Student: How does the starting antibody Fv sit on its target, a bacterial cytoplasmic protein?

Target: MWIGCLEIELYLPGINSLKEKRVILKSIKSKLRAKYNVGVAEIGDNDKWQRAVLGIVGISNDRREINSQLDQILNWLDKEREFDILDYEVKFY

Starting design: VH: DVQLVESGGGLVQPGGSLRLSCTVSGIDVRHRSFTWVRQAPGKGLEYIGYIFGGGRTNYADSVKGRFTISKDTSKNTVYLQMNSLRAEDTAVYYCARYRGRYQKLSLWGQGTLVTVSS VL: DIQMTQSPSTLSASVGDRVTITCQSSQNVYDNKYLSWYQQKPGKAPKLLIYWAKILQSGVPSRFSGSGSGTEFTLTISSLQPDDFATYYCAGAFDDDSITFGQGTKLEIK

Backbone model:
């Protein structure tokens, strides 16, 4: 059994409040859960409303399947217009 | 091991152009952020600009409109295109991995020297 | 225009001394804590020492420490070693996503 953890740092250039940030993040989390079999949570809190960190976890008996899914998630997020990917890290357990 | 290696520096005349390369090994440049920083001989460090994982760029006012940062994910390389070069652009140019959550430059290349002179 | 001013510009000290370098910003750094410290030796690239004002980068000796918030920050070396003679730079991050370096502090032997 493999657990894949993806930490994604996001930049949200078009917002001016923590309320706007929360709306966008709720939408992202809902869409991720709808498209992929993953757990999603906000794991960074830095008071900058234009920045967020998402934690995404998947489980499989095949590490390569998790890698492919996490790569698909990164590519899907890269196409969204409300935010940009700043960086990411992947760990397996 | 993650490694950044700059190349493409050299002597160029004022008004000329030069493209620097930052070849990355050990990590994928796709969806990751990088910064260019320069240091004129005997002087301090000067931020030039960054490229975010999603491709968004930002530039210091001193180079805006003349310099462009880009990536080629197939070559795992970050570029600095420098146009309309001036004598004051003479410096060692470093690329560095930008860790945006921490806003830190965690890993630097060795630098490549650009000399702008007649 | 954002200014980062380090003091002193040059510092002479002996092995074993405790030294303090100050960095002052004309504006608050992002979140009052987004300040980093770098060490640079001649002919080498800078090396990250401290980020978030006070968090030690992995592999950096514990004799280095950082403190401060907002506009004023301090790098302290508790007991100088021969390897610590170098130039030190602070770098602040700001709301416009820019990074500004201080002018540097050269730490010299004696």
């Amino acid at each position: 059994m493999w657990i894949g953890c993806l930490e994604i740092e996001l930049y949200l250039p078009g917002i001016n409040s923590l309320k706007e940030k929360r709306v966008i993040l709720k939408s992202i989390k809902s869409k991720l859960r709808a498209k992929y079999n993953v757990g999603v949570a906000e794991i960074g809190d830095n008071d900058k409303w234009q920045r967020a960190v998402l934690g995404i976890v998947g489980i499989s008996n095949d590490r390569r399947e998790i890698n492919s899914q996490l790569d698909q998630i990164l590519n899907w997020l890269d196409k969204e217009r409300e935010f940009d990917i700043l960086d990411y890290e992947v760990k397996f357990y | 091991d993650v490694q950044l290696v700059e190349s493409g520096g050299g002597l160029v005349q004022p008004g000329g152009s030069l493209r620097l390369s930052c070849t990355v090994s050990g990590i994928d440049v796709r969806h990751r952020s990088f910064t260019w920083v320069r240091q004129a001989p005997g002087k301090g460090l000067e931020y030039i600009g960054y490229i975010f994982g999603g491709g968004r760029t930002n530039y210091a006012d001193s180079v805006k409109g003349r310099f462009t940062i880009s990536k080629d994910t197939s070559k795992n390389t970050v570029y600095l295109q420098m146009n309309s070069l001036r004598a004051e652009d003479t410096a060692v140019y470093y690329c560095a991995r930008y860790r945006g959550r921490y806003q830190k430059l965690s890993l630097w290349g060795q630098g490549t020297l650009v000399t702008v002179s007649s | 225009d954002i200014q980062m001013t380090q003091s002193p510009s040059t510092l002479s000290a002996s092995v074993g001394d405790r030294v303090t370098i100050t960095c002052q910003s004309s504006q608050n750094v992002y979140d009052n804590k987004y300040l980093s410290w770098y060490q640079q030796k001649p002919g080498k690239a800078p090396k990250l020492l401290i980020y978030w004002a006070k968090i030690l980068q992995s592999g950096v000796p514990s004799r280095f420490s950082g403190s401060g918030s907002g506009t004023e920050f301090t790098l302290t070396i508790s007991s100088l070693q021969p390897d610590d003679f170098a130039t030190y730079y602070c770098a602040g991050a700001f709301d416009d996503d820019s990074i500004t370096f201080g002018q540097g502090t050269k730490l010299e032997i004696k």

Tutor: Its heavy-chain loops lie along the target's strand from Asp84 to Glu89, forming backbone hydrogen bonds and setting arginines against its acidic side chains. The light chain reaches Lys48 and Arg51. All structures and outcomes here come from calculation, not experiment. H: and L: mark the antibody's heavy and light chains, unprefixed residues are the target's, and numbering is sequential along each chain.

Student: What does H:Arg101 to Tyr do?

Tutor: Computed binding goes up sharply, and this mutant becomes the current lead. Arginine forms a salt bridge with Glu7 and touches Val53. Tyrosine gives up the bridge, keeps the backbone hydrogen bond to Glu9, and rests against Gly44 and Val53. A ring probably suits that less polar patch, though contacts also shift elsewhere, with H:Arg32 reaching Glu89.

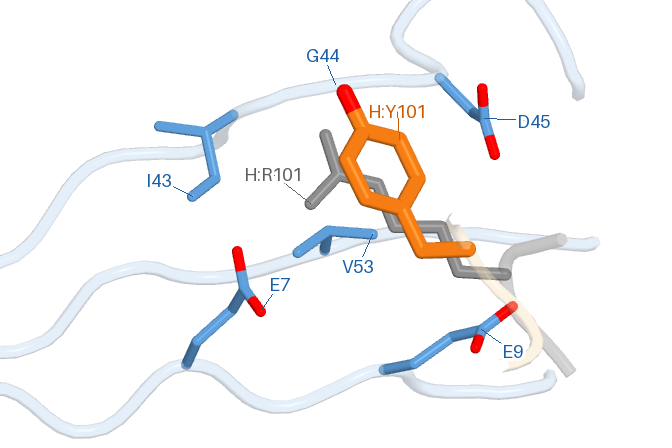
H:Arg101 to Tyr near Glu7, Gly44 and Val53, with the old side chain gray, the new one orange and target residues blue. Throughout, dashed lines are the polar contacts of just the one model drawn; the description keeps to bonds found in a majority of the models.

Student: And H:Arg97 to Ser?

Tutor: It falls far behind in the prediction. Arginine pairs with Asp87 and Glu89 and hydrogen-bonds to the Tyr88 backbone. Serine is short and uncharged, which probably removes an anchor, and the mutant has no reliable modelled placement.

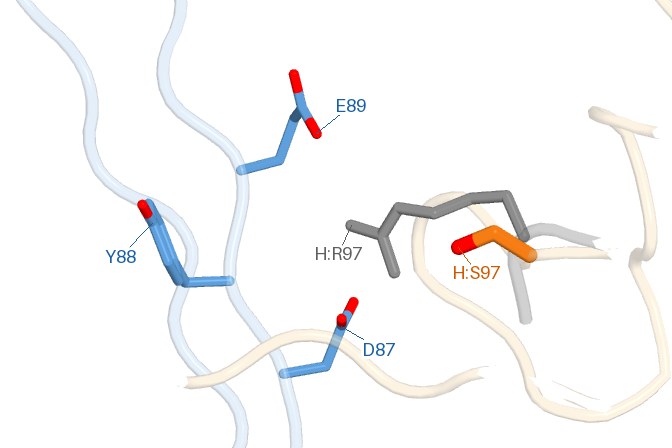
H:Arg97 to Ser, laid onto the earlier design's pose, beside Asp87, Tyr88 and Glu89.

Student: What about H:Arg32 to Pro?

Tutor: The modelled interface deteriorates severely. This arginine lies against Tyr88, hydrogen-bonds to its side chain and backbone, and pairs with Glu89. Proline cannot supply those polar contacts and may distort the loop, but the new binding mode is too uncertain to tell.

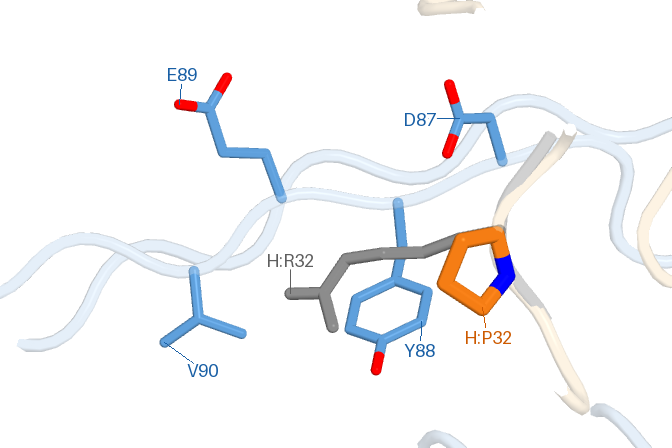
H:Arg32 to Pro beside Tyr88 and Glu89.

Student: How does H:Tyr98 to Leu fare?

Tutor: It underperforms badly in silico, with no dependable pose. The tyrosine only grazes Asp87, so target contacts don't explain this. Its ring may support the loop that holds H:Arg97.

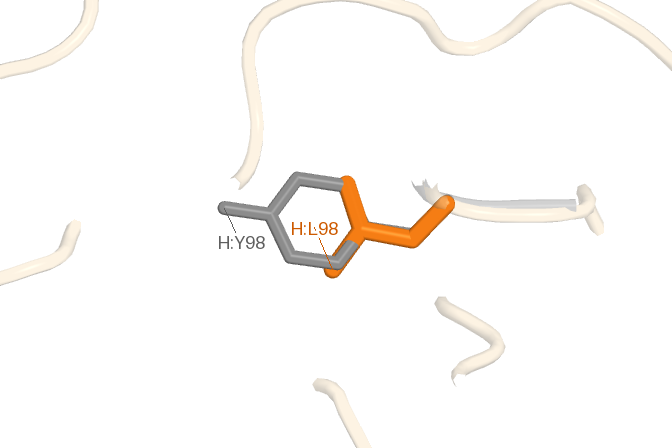
H:Tyr98 to Leu, laid onto the earlier design's pose, with no target residue near enough to draw.

Student: Suppose H:Arg32 to Tyr is combined with H:Tyr98 to Arg?

Tutor: The pair is predicted to bind far more weakly, and its placement is unclear. It removes both the arginine that grips Tyr88 and Glu89 and the ring at H:98. Each position has already proved sensitive, so either could be responsible.

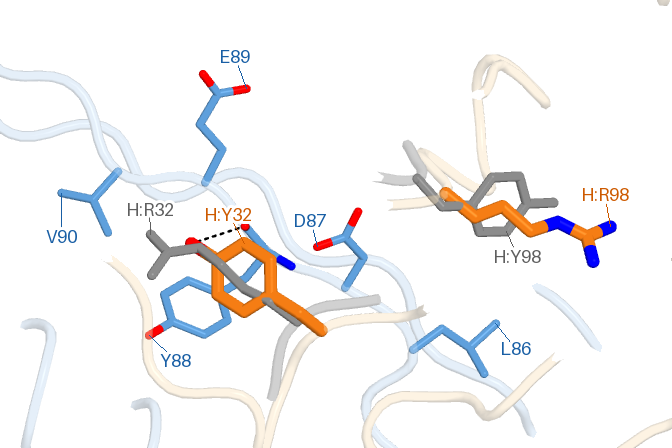
H:Arg32 to Tyr and H:Tyr98 to Arg near Asp87, Tyr88 and Glu89.

Student: What comes of H:Gly100 to Leu with L:Asp31 to Asn?

Tutor: This mutant outperforms the current lead in silico and replaces it. Where glycine hardly reaches Glu9, leucine nestles against Glu9, Leu86 and Asp87, and its backbone hydrogen-bonds to Asp87. L:Asp31 has no stable contact, whereas asparagine hydrogen-bonds to Asp45. Filling a gap and shedding negative charge near an acidic loop could both help, and the credit can't be divided.

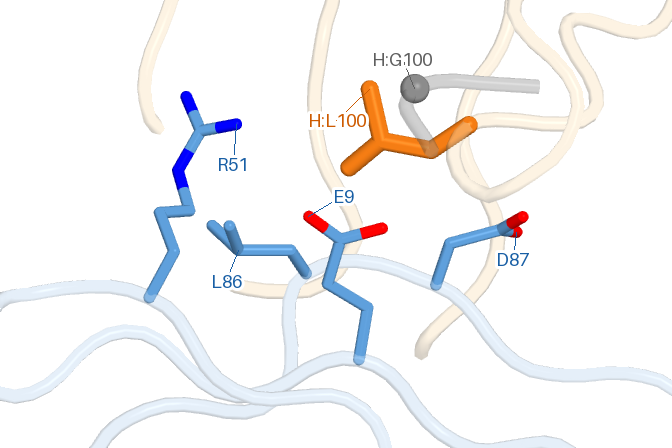
H:Gly100 to Leu among Glu9, Arg51, Leu86 and Asp87.

Student: And H:Phe52 to Leu with H:Gly53 to Asp?

Tutor: Computed binding goes down. Leucine loses most of the ring's contact with Leu86. Aspartate keeps glycine's backbone bond to Leu86 and leans on that residue, but the neighbouring bond from H:Gly54 to Ile85 disappears. Thinner hydrophobic cover or a charge beside leucine could be the cost.

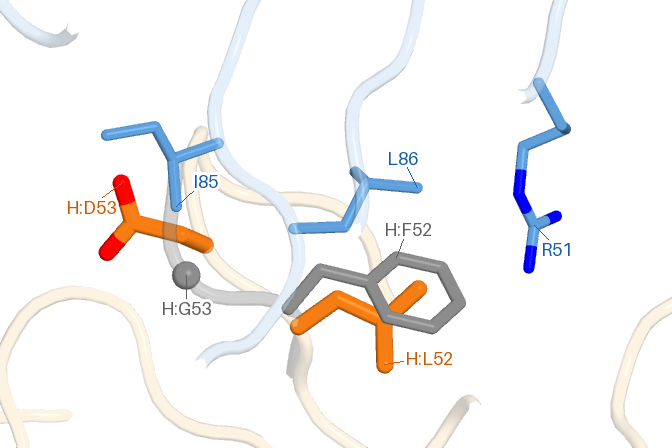
H:Phe52 to Leu and H:Gly53 to Asp beside Ile85 and Leu86.

Student: What happens with H:Gly54 to Asn?

Tutor: The modelled interface improves, making this the current lead. Asparagine preserves glycine's backbone bond to Ile85, adds a hydrogen bond to Asp84, and fits against Asp84 and Leu86. A neutral donor suits a carboxylate, and this apparently outweighs losing the links from H:Tyr101 to Glu9 and L:Asp97 to Lys48.

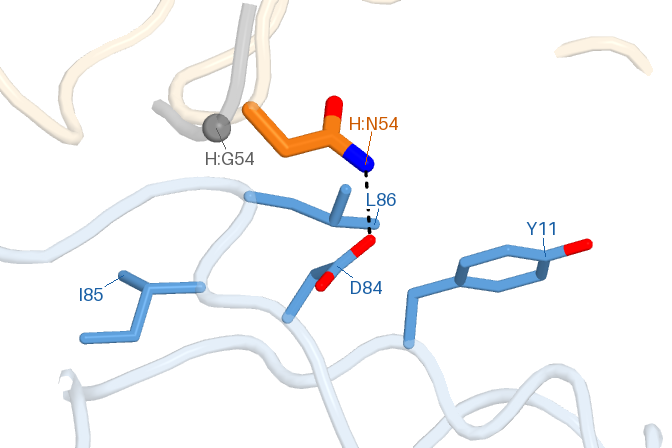
H:Gly54 to Asn beside Asp84, Ile85 and Leu86.

Student: How about H:Leu100 to Phe?

Tutor: It is predicted to bind more weakly. Phenylalanine still touches Glu9 and now meets Arg51, but leucine's contacts with Leu86 and Asp87 are gone, including the backbone hydrogen bond. The larger, rigid ring seems a poorer fit beside the strand.

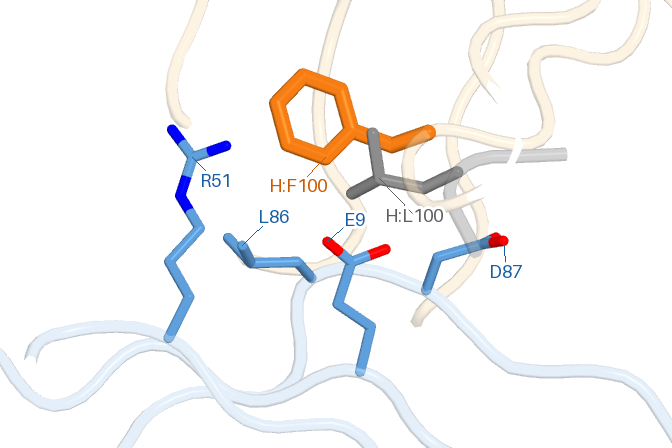
H:Leu100 to Phe among Glu9, Arg51, Leu86 and Asp87.

Student: What of H:His31 to Gln plus H:Ser33 to Asn?

Tutor: Together they come out behind in the prediction. Glutamine retains histidine's hydrogen bond to Asp78 and its contact with Ile85 and Tyr88, but sits less snugly against Asp78. Asparagine keeps the backbone bond to Asp87 and loses serine's side-chain bond. Losing the ring or crowding H:33 might each matter.

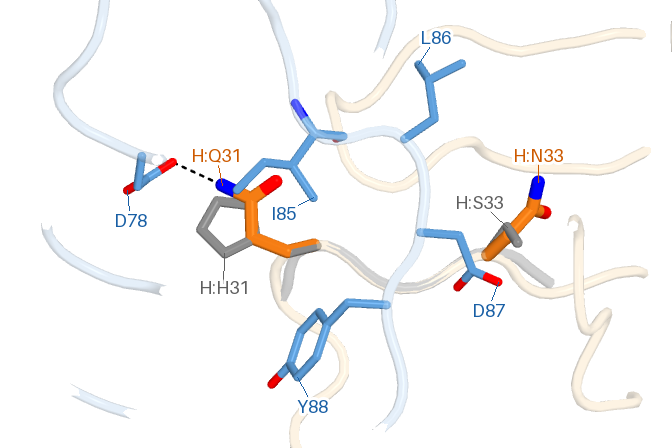
H:His31 to Gln and H:Ser33 to Asn near Asp78, Ile85, Asp87 and Tyr88.

Student: And H:Tyr98 to Phe with L:Tyr30 to Arg?

Tutor: Computed binding holds roughly steady, so the current lead stays. Phenylalanine skims Asp87 as tyrosine does, suggesting that the ring matters more there than the hydroxyl. At L:30, arginine keeps the contact with Lys48 and pairs with Asp47, but repulsion from Lys48 and Arg51 may cancel the gain.

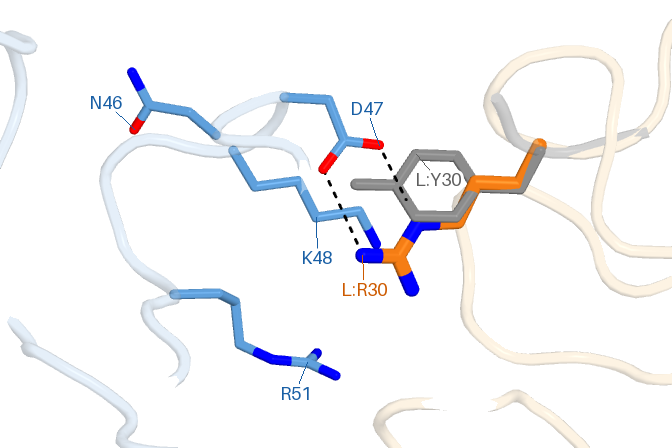
L:Tyr30 to Arg near Asp47, Lys48 and Arg51.

Student: What does H:Asp28 to Asn do?

Tutor: It comes out about level in the prediction. Aspartate only brushes Tyr88 and asparagine makes no lasting contact, so this charge appears too peripheral to matter.

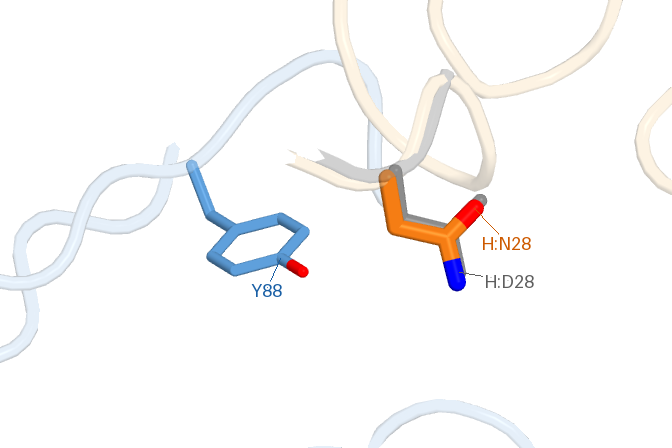
H:Asp28 to Asn near Tyr88.

Student: And H:Ser33 to Ala?

Tutor: The modelled interface is about as good as before. Alanine loses the hydroxyl's hydrogen bond to Asp87 but still touches it and keeps the backbone bond. The hydroxyl looks dispensable, so losing that bond is unlikely to explain the result for the mutant containing H:Asn33.

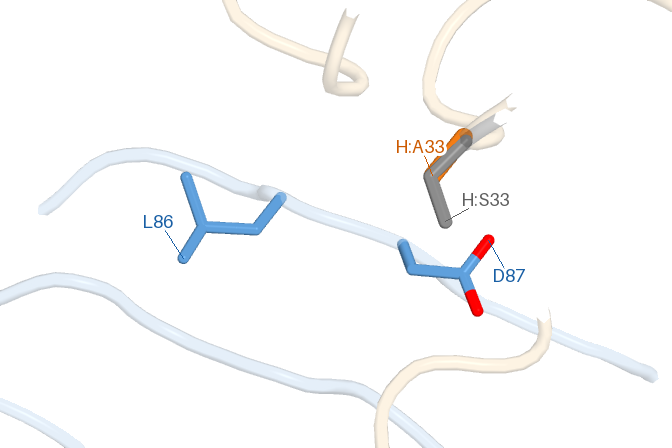
H:Ser33 to Ala beside Leu86 and Asp87.

Student: What follows from H:Gly53 to Tyr with H:Leu100 to Asn?

Tutor: Computed binding drops steeply, and no trustworthy pose emerges. Tyrosine adds bulk where glycine bonds to the Leu86 backbone, while asparagine puts a polar group where leucine covers Glu9, Leu86 and Asp87. Either might disrupt the fit along the strand.

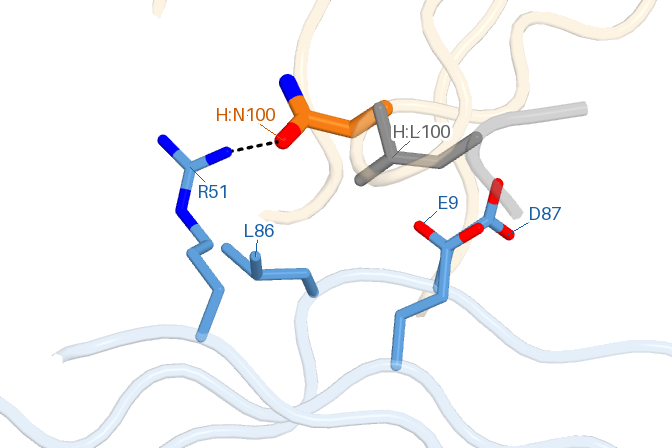
H:Leu100 to Asn near Glu9, Leu86 and Asp87.

Student: How does H:Arg56 to Leu do?

Tutor: It performs much like the current lead in silico. Arginine rests against Tyr11, while leucine has no persistent target contact, so that interaction seems to contribute little.

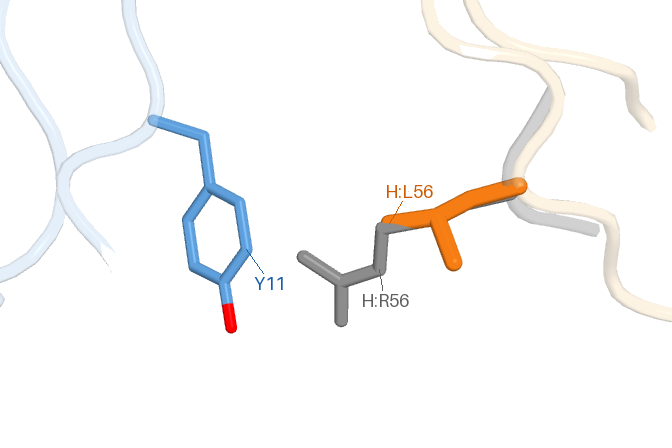
H:Arg56 to Leu near Tyr11.

Student: And H:Arg56 to Gly?

Tutor: Predicted binding is again essentially unchanged. The Tyr11 contact vanishes along with the whole side chain, suggesting that neither charge nor bulk is needed here.

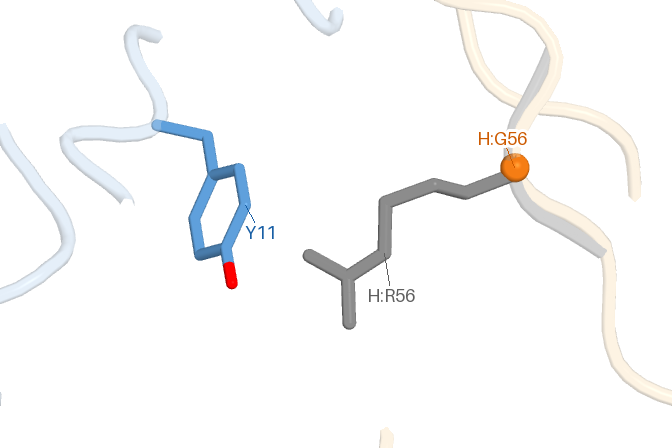
H:Arg56 to Gly near Tyr11.

Student: What about H:Arg30 to Tyr with H:Ser33 to Ala?

Tutor: The prediction puts it on a par with the current lead. Arginine scarcely meets Tyr88, whereas tyrosine lies against Asp78 and hydrogen-bonds to it. Alanine again keeps the backbone bond to Asp87. Since alanine alone makes little difference, the new Asp78 contact apparently adds little too.

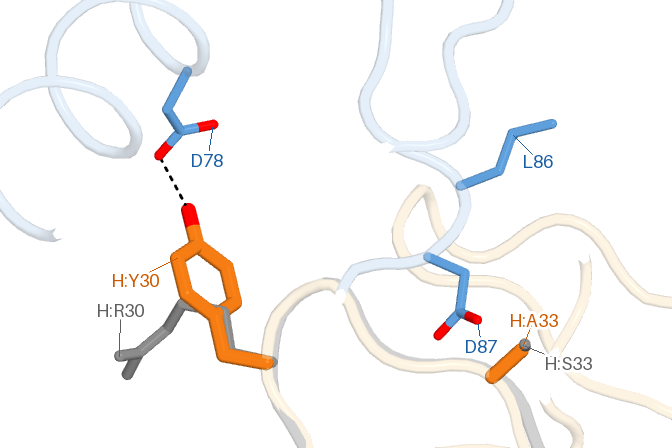
H:Arg30 to Tyr and H:Ser33 to Ala near Asp78, Leu86 and Asp87.

Student: And H:Arg97 to Tyr?

Tutor: This mutant underperforms in silico. Tyrosine hydrogen-bonds to Glu89, but the salt bridges and the bond to the Tyr88 backbone are lost, and H:Ser33 lets go of Asp87. Serine's larger drop fits the inference that reach helps here, while reach with positive charge works best.

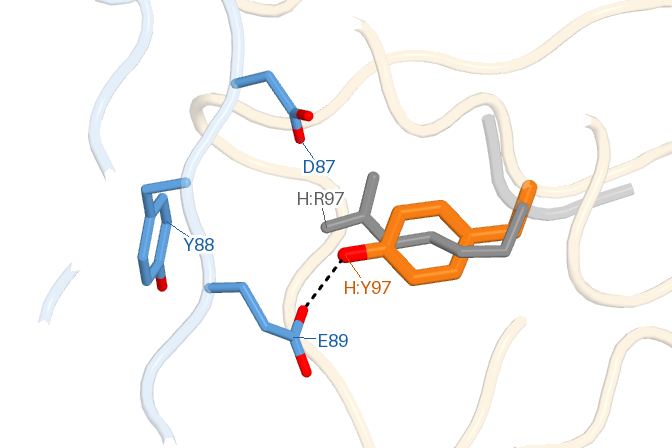
H:Arg97 to Tyr beside Asp87, Tyr88 and Glu89.

Student: Which design is best overall?

Tutor: The one carrying H:Arg101 to Tyr, H:Gly100 to Leu, L:Asp31 to Asn and H:Gly54 to Asn. It is predicted to bind far more tightly than the start, with a confidently modelled interface.

Final design: VH: DVQLVESGGGLVQPGGSLRLSCTVSGIDVRHRSFTWVRQAPGKGLEYIGYIFGNGRTNYADSVKGRFTISKDTSKNTVYLQMNSLRAEDTAVYYCARYRLYYQKLSLWGQGTLVTVSS VL: DIQMTQSPSTLSASVGDRVTITCQSSQNVYNNKYLSWYQQKPGKAPKLLIYWAKILQSGVPSRFSGSGSGTEFTLTISSLQPDDFATYYCAGAFDDDSITFGQGTKLEIK

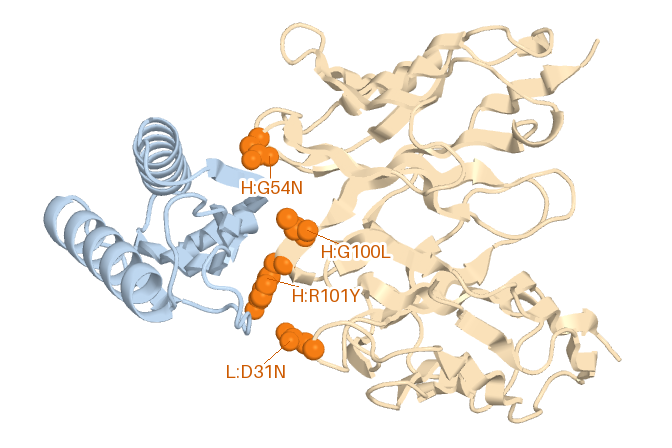
The final complex, with the target pale blue, the binder pale orange and side chains that differ from the start as orange spheres.

Student: So what does this target want from a binder?

Tutor: The predictions favor a close fit along the strand from Asp84 to Glu89, with arginines at H:32 and H:97 serving its acidic residues and Tyr88. They favor asparagine at H:54 for Asp84, tyrosine at H:101 against Ile43 and Val53, and an aromatic ring at H:98, probably for loop support. Leucine at H:100 beside Leu86 is preferred to phenylalanine.

Evidence from paired changes is less certain, but supports keeping H:His31, H:Phe52, H:Gly53 and L:Asn31. Serine or alanine serves at H:33, and H:28, H:30 and H:56 look tolerant. The predictions argue against replacing the anchoring arginines, removing the ring at H:98, or crowding the backbone contacts along the strand.